Swapping residues in a nanobody against NapD

The target is the bacterial chaperone NapD: MDISGLIIDTQEGAMDRVAAAVAALDGVEILRTVEPSRLLALVEADGIDPSMQLTEQIWAIPGVAAINLTCHYHDVEGDDDRRAGGAASLVDRIAPGRR

The starting nanobody, numbered sequentially like the target, is: QVQLQESGGGLVQAGGSLRLSCAASGRTYSIFSSGWFRKAPGKEREFVAAINLIDGTTYYADSVKGRFAFSRDNAKNTVYLQMNSLKPEDTAVYYCVASDALYRDLSTPSRYDYWGQGTQVTVSS

Co-folded model of the target and the binder:
Amino acid sequence: MDISGLIIDTQEGAMDRVAAAVAALDGVEILRTVEPSRLLALVEADGIDPSMQLTEQIWAIPGVAAINLTCHYHDVEGDDDRRAGGAASLVDRIAPGRR
Amino acid sequence: QVQLQESGGGLVQAGGSLRLSCAASGRTYSIFSSGWFRKAPGKEREFVAAINLIDGTTYYADSVKGRFAFSRDNAKNTVYLQMNSLKPEDTAVYYCVASDALYRDLSTPSRYDYWGQGTQVTVSS
Repeated sequence: MDISGLIIDTQEGAMDRVAAAVAALDGVEILRTVEPSRLLALVEADGIDPSMQLTEQIWAIPGVAAINLTCHYHDVEGDDDRRAGGAASLVDRIAPGRR
Repeated sequence: QVQLQESGGGLVQAGGSLRLSCAASGRTYSIFSSGWFRKAPGKEREFVAAINLIDGTTYYADSVKGRFAFSRDNAKNTVYLQMNSLKPEDTAVYYCVASDALYRDLSTPSRYDYWGQGTQVTVSS
């Protein structure tokens, strides 16, 4: 399980188009928009490779100028030092008003 | 966060080769870009090479294109700069850089959050 918080910067005038394309991706949710050209998105995937594939698809959207990882949760097989409430706690930190 | 450690620098004759390594430690799973800059005495920092770690695309300064090659080993969290056909003007301290952000222009120093301490490359004639 892999969850990433991304800040997506758009070119001027592209925010609505980029937001629509981002929202169409399976496993990606827009948490909020910040005018004039910034999106906060959550990428949830079943592993690092599918997560990077979604991130690559976001990068390929016309009008995306930059992406920045703000937080990341990854559950490695055989790793049992995970914090209690891992994925839910991450969402609370990056989008506290969402629930 | 992320710490970067360069190695592989040294003294080499003109026309020779060196391979620089940059090993990343810490929370490395989220690095979106990496690269190399160099600083020669009396000159400003100069872009050398970068890689978009999301799609694997590599970029080079014109002065090194065709002579230097960027590569990575994801299992070791390490990137490499193979430097061939070295010239005295390649003499510099080489810095490994990385960022958890990705921009269309990877040649700007302010785009990188993490910097190594540098490794000296000296090319004698």

All structures and binding outcomes here come from computed predictions, not from measurement.

1. Problem: In the binder's CDR2, N52 grazes target W59, while I54 packs against target helix residues M52, T55 and E56 and strand residue I67. What does N52R/I54G do? Solution: It is predicted to destabilize the complex severely, and no reliable pose emerges. Glycine removes a hydrophobic side chain and arginine adds bulk and charge, so either could be responsible. The starting design remains the parent, the best design so far.

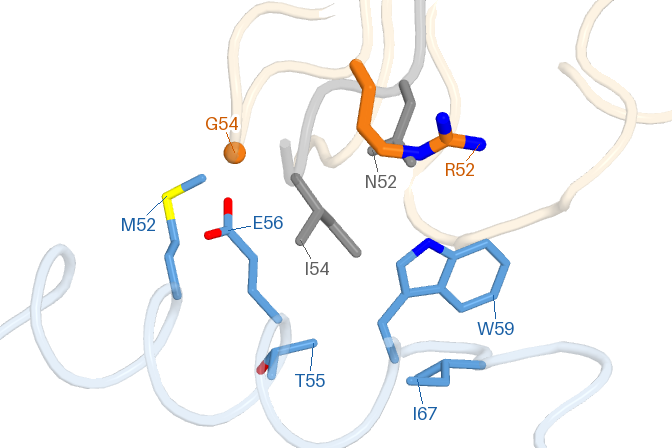
N52R/I54G with target M52, T55, E56, W59 and I67; close-ups show old side chains in gray, new ones in orange and target residues in blue. Only one of the repeated predictions is pictured each time, with dashes for its possible hydrogen bonds; the discussion ignores those that don't recur across predictions.

2. Problem: Binder F32, in CDR1, rests on target strand residues L6, I67 and L69. How does F32H fare? Solution: Predicted affinity is lower, and the swap is dropped. The model cannot place the variant with confidence. Histidine's smaller, polar ring probably suits these three hydrophobic side chains less well.

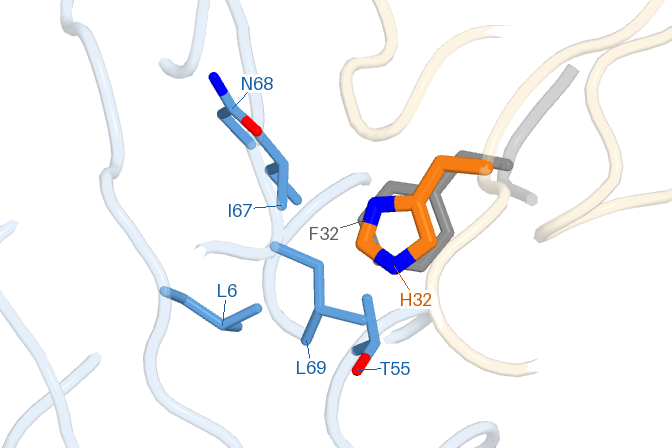
F32H with target L6, T55, I67, N68 and L69.

3. Problem: Binder L53, in CDR2, brushes target M52. L102, in CDR3, packs against target W59 and forms a backbone hydrogen bond with target I67. What follows from L53R/L102D? Solution: By the model, this variant is far less likely to bind, so the parent stands. There is no dependable pose. Both swaps put charge in place of leucine near nonpolar target residues, a plausible cost that this trial cannot divide between them.

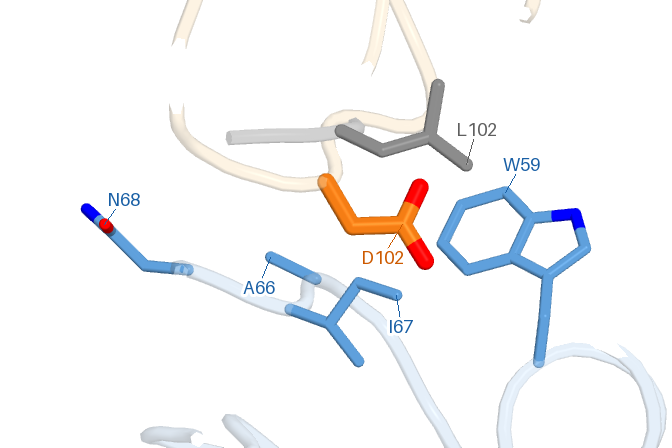
L102D, overlaid on the parent's pose, with target W59, A66, I67 and N68.

4. Problem: Binder D55, in CDR2, lies against E56 on the target helix. What is the effect of D55I? Solution: Predicted affinity is about the same, and the swap is not kept. I55 touches target W59 as well as E56. Any benefit from removing a negative charge beside the glutamate may be offset by putting a nonpolar group there.

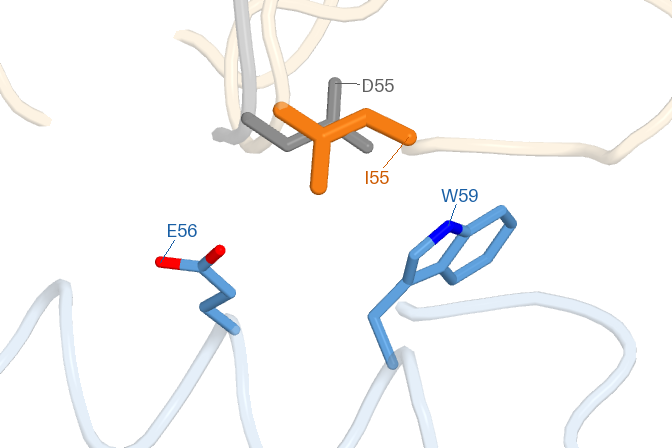
D55I with target E56 and W59.

5. Problem: Binder Y29, in CDR1, contacts target strand residue H72, and binder I54 sits on target M52, T55, E56 and I67. How does Y29F/I54G compare with the parent? Solution: It is expected to be a much weaker binder and is set aside. Its pose is uncertain. Y29F removes only a hydroxyl, whereas I54G removes a whole side chain and also appeared in trial 1. Suspicion falls on glycine, though it is not tested alone.

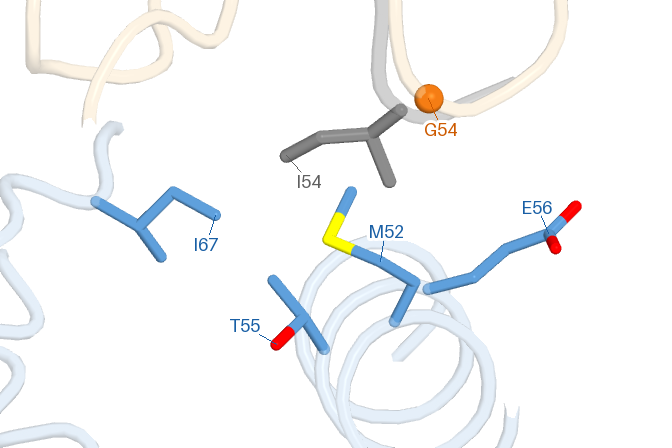
I54G, overlaid on the parent's pose, with target M52, T55, E56 and I67.

6. Problem: Binder L102 meets the ring of target W59 while its backbone pairs with target I67. What happens with L102F? Solution: The swap is predicted to be highly damaging, and leucine stays. No convincing pose is found. Phenylalanine is also hydrophobic, so its larger, flat shape is the likelier difficulty.

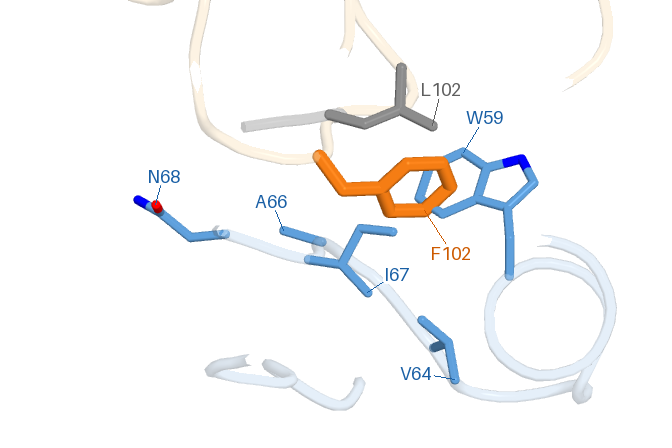
L102F, overlaid on the parent's pose, with target W59, V64, A66, I67 and N68.

7. Problem: Binder Y29 touches target H72, and binder Y103, in CDR3, covers target strand residue A66. What does Y29S/Y103S do? Solution: Predicted affinity is far lower, leaving the parent in place. The model settles on no trustworthy arrangement. Two small serines probably cannot replace the packing surface of two rings, but which loss matters more is unresolved.

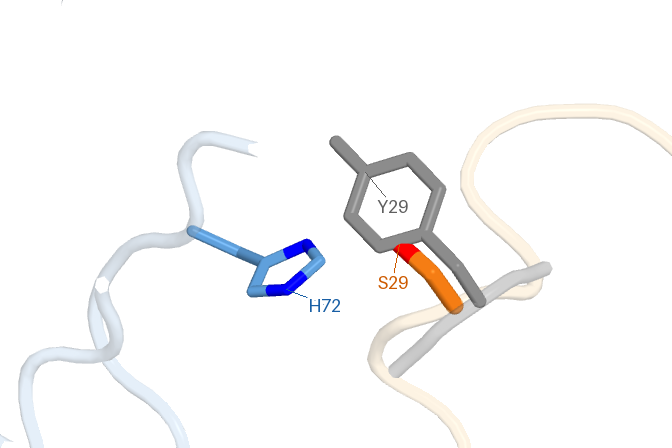
Y29S, overlaid on the parent's pose, with target H72.

8. Problem: Binder L102 contacts both the target helix, at W59, and the target strand, at I67. How does L102W fare? Solution: A large destabilization of the complex is predicted, and the swap is discarded. The variant has no reliable pose. As with phenylalanine, a bulky ring may not fit while the binder's backbone stays close to the strand.

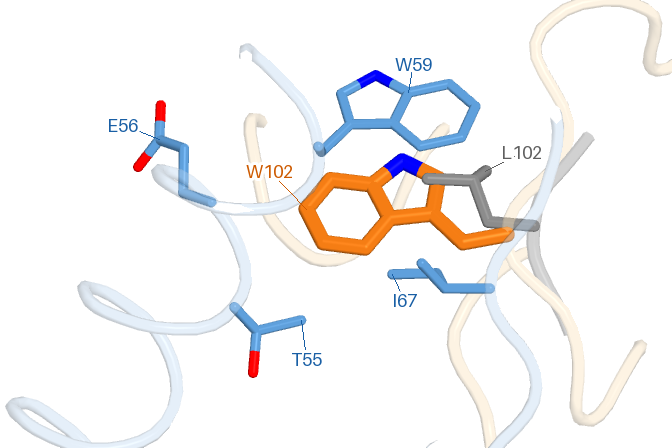
L102W, overlaid on the parent's pose, with target T55, E56, W59 and I67.

9. Problem: The acidic binder residue D55 neighbors target E56. What comes of D55N? Solution: The swap is predicted to stabilize the complex, and this variant becomes the parent. N55 still contacts E56. The amide probably relieves charge repulsion while keeping aspartate's size and polarity. Isoleucine also removed the charge but brought no gain, so neutrality alone seems insufficient.

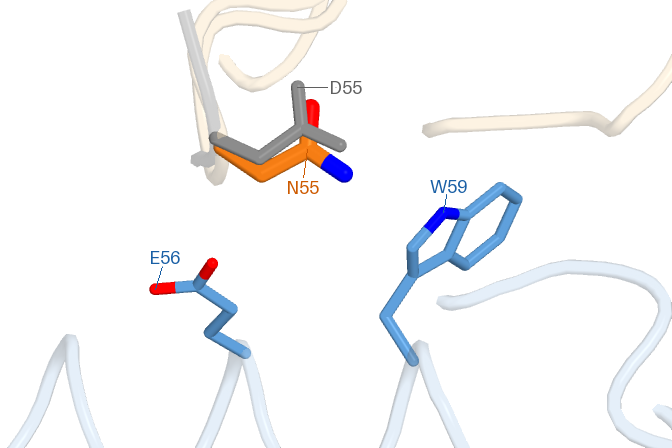
D55N with target E56 and W59.

10. Problem: Binder Y29 leans on target H72. What does Y29F do on its own? Solution: It is predicted to be tolerated, with essentially no change, and the parent keeps its tyrosine. F29 retains the H72 contact, suggesting that the hydroxyl contributes little. This also strengthens the case against I54G in trial 5.

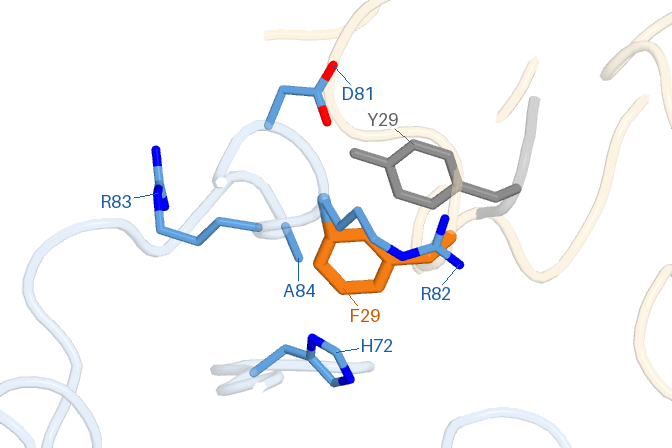
Y29F with target H72, D81, R82, R83 and A84.

11. Problem: Binder I54 reaches target M52, T55, E56 and I67. What is the effect of I54V? Solution: This variant is expected to be a stronger binder and takes over as the parent, now carrying I54V/D55N. V54 packs against only T55 and E56, so the contacts do not explain the gain. Valine may sit more comfortably against the helix while keeping the branched, nonpolar side chain that glycine lacks.

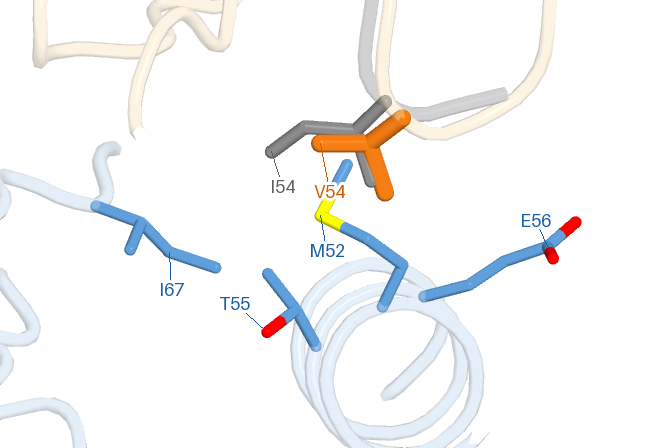
I54V with target M52, T55, E56 and I67.

12. Problem: In this parent, binder L102 still packs on target W59 and hydrogen-bonds to the backbone of target I67. What happens with L102H? Solution: The model rates the variant much less likely to bind, and it is not kept. It cannot be positioned confidently. Histidine is both flat and polar, probably a poor match for the space that leucine fills.

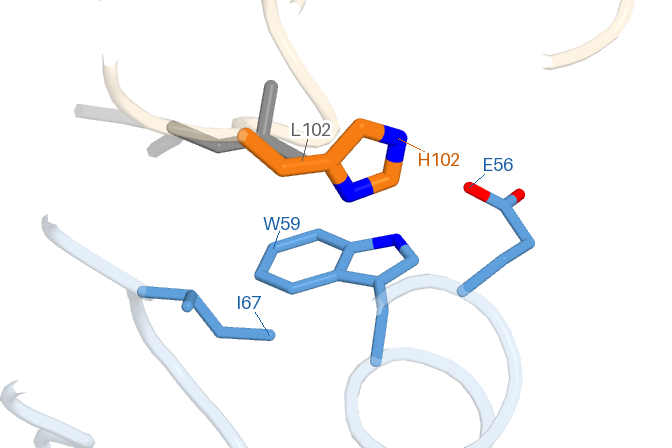
L102H with target E56, W59 and I67.

13. Problem: Binder L102 uses its side chain against target W59 and its backbone against target I67. How does L102A compare? Solution: Predicted affinity is much lower, so the parent is unchanged. No credible pose results. Alanine could still make the backbone bond, which suggests that leucine's packing is needed too and that avoiding bulk is not enough.

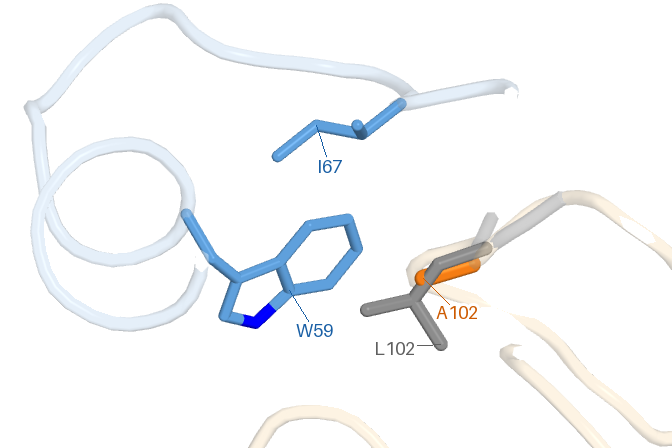
L102A with target W59 and I67.

14. Problem: Binder Y29 now touches target H72 and H74, while binder D100, in CDR3, makes a backbone hydrogen bond with target L69. What does Y29F/D100N do? Solution: The pair is predicted to be advantageous, and both swaps enter the parent. F29 contacts H72 and target helix residue I48, and N100 keeps the bond to L69. Phenylalanine may suit the nonpolar I48, and a neutral amide may be easier to bury than aspartate. Y29F made no difference in an earlier parent, but D100N is never tried alone, so neither can take the credit.

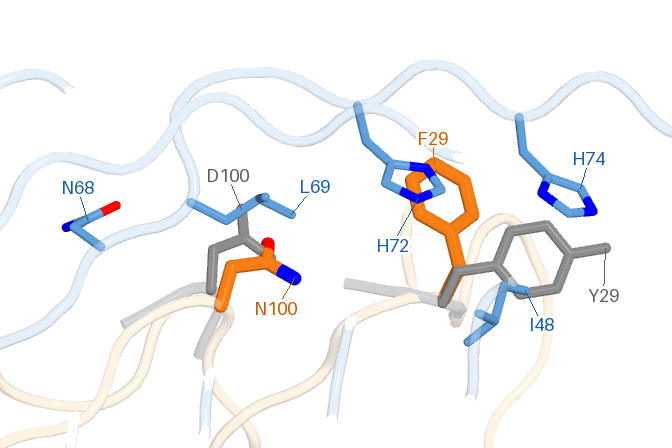
Y29F/D100N with target I48, N68, L69, H72 and H74.

15. Problem: The ring of binder Y103 lies over target A66. What follows from Y103R? Solution: A far weaker binder is expected, and tyrosine is retained. R103 only skims target W59, A65 and A66. A flexible, charged side chain probably covers this small nonpolar patch less well than a ring, which would also fit the loss seen with Y29S/Y103S.

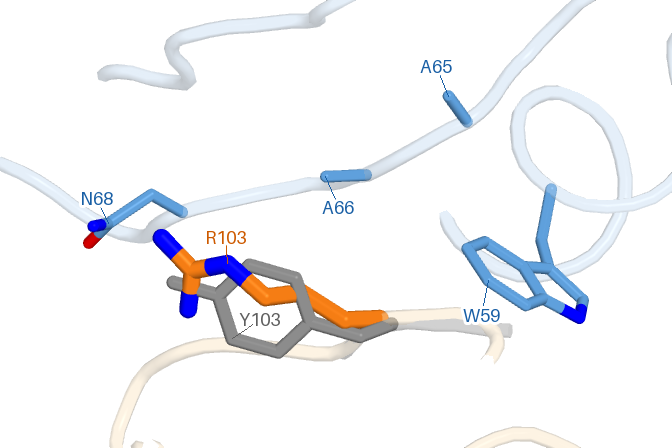
Y103R with target W59, A65, A66 and N68.

16. Problem: Binder L53 makes only glancing contact with target M52. How does L53A fare? Solution: By the model, the variant is less likely to bind, and it is passed over. A53 has the same marginal contact, so the interface offers no explanation. Leucine may instead help support the binder's own loops.

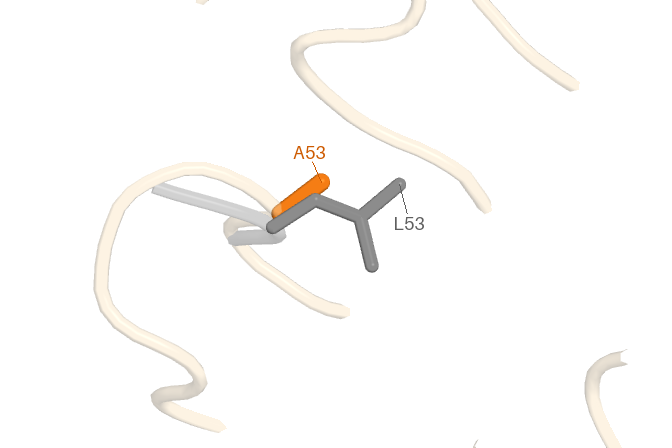
A close-up of L53A, with no target residue near enough to be drawn.

17. Problem: Binder L102 sits against target W59, with its backbone bonded to target I67. What is the effect of L102P? Solution: It is predicted to destabilize the complex greatly and is not adopted. The pose is unreliable. Proline has no backbone NH to donate and constrains the loop, so it may disrupt both the strand pairing and the packing.

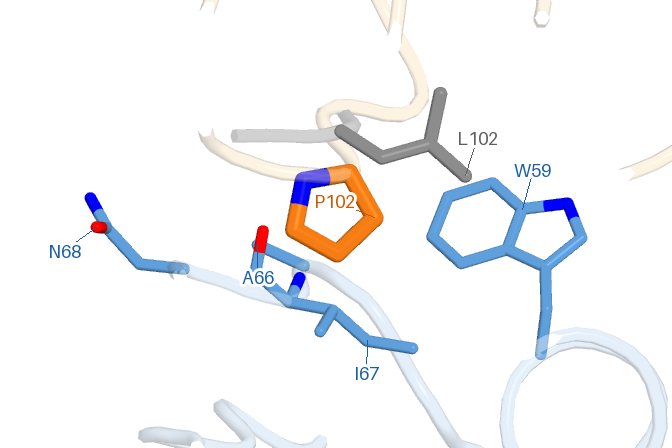
L102P, overlaid on the parent's pose, with target W59, A66, I67 and N68.

The best design is the parent from trial 14, carrying Y29F/I54V/D55N/D100N. Its interface is modelled with confidence, and its predicted affinity is much higher than that of the starting design.

Its sequence is: QVQLQESGGGLVQAGGSLRLSCAASGRTFSIFSSGWFRKAPGKEREFVAAINLVNGTTYYADSVKGRFAFSRDNAKNTVYLQMNSLKPEDTAVYYCVASNALYRDLSTPSRYDYWGQGTQVTVSS

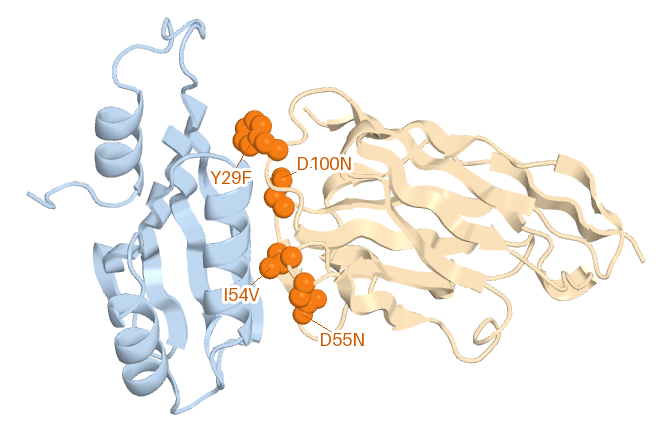
The final complex, with the target in pale blue, the binder in pale orange and the side chains that differ from the start as orange spheres.

The predictions favor a binder whose CDR3 runs along NapD's strand, with backbone hydrogen bonds from binder N100 to target L69 and from L102 to target I67. Leucine is the clear preference at binder position 102, against target W59, and tyrosine is favored at 103, over target A66. Binder R104 hydrogen-bonds to the backbones of target W59 and V64, though no trial tests its importance.

In CDR1, the predictions favor F32 on the largely hydrophobic patch of target L6, M52, T55, I67 and L69, and a ring at binder position 29 beside target H72. In CDR2, they favor leucine at 53, a compact valine at 54 against target T55 and E56, and a neutral, polar asparagine at 55 beside E56.

They argue against rings, alanine or proline at binder position 102, histidine at 32, arginine at 103, alanine at 53 and an acid facing target E56. Glycine at 54 and aspartate at 102 also look unfavorable, although each appears only alongside another swap.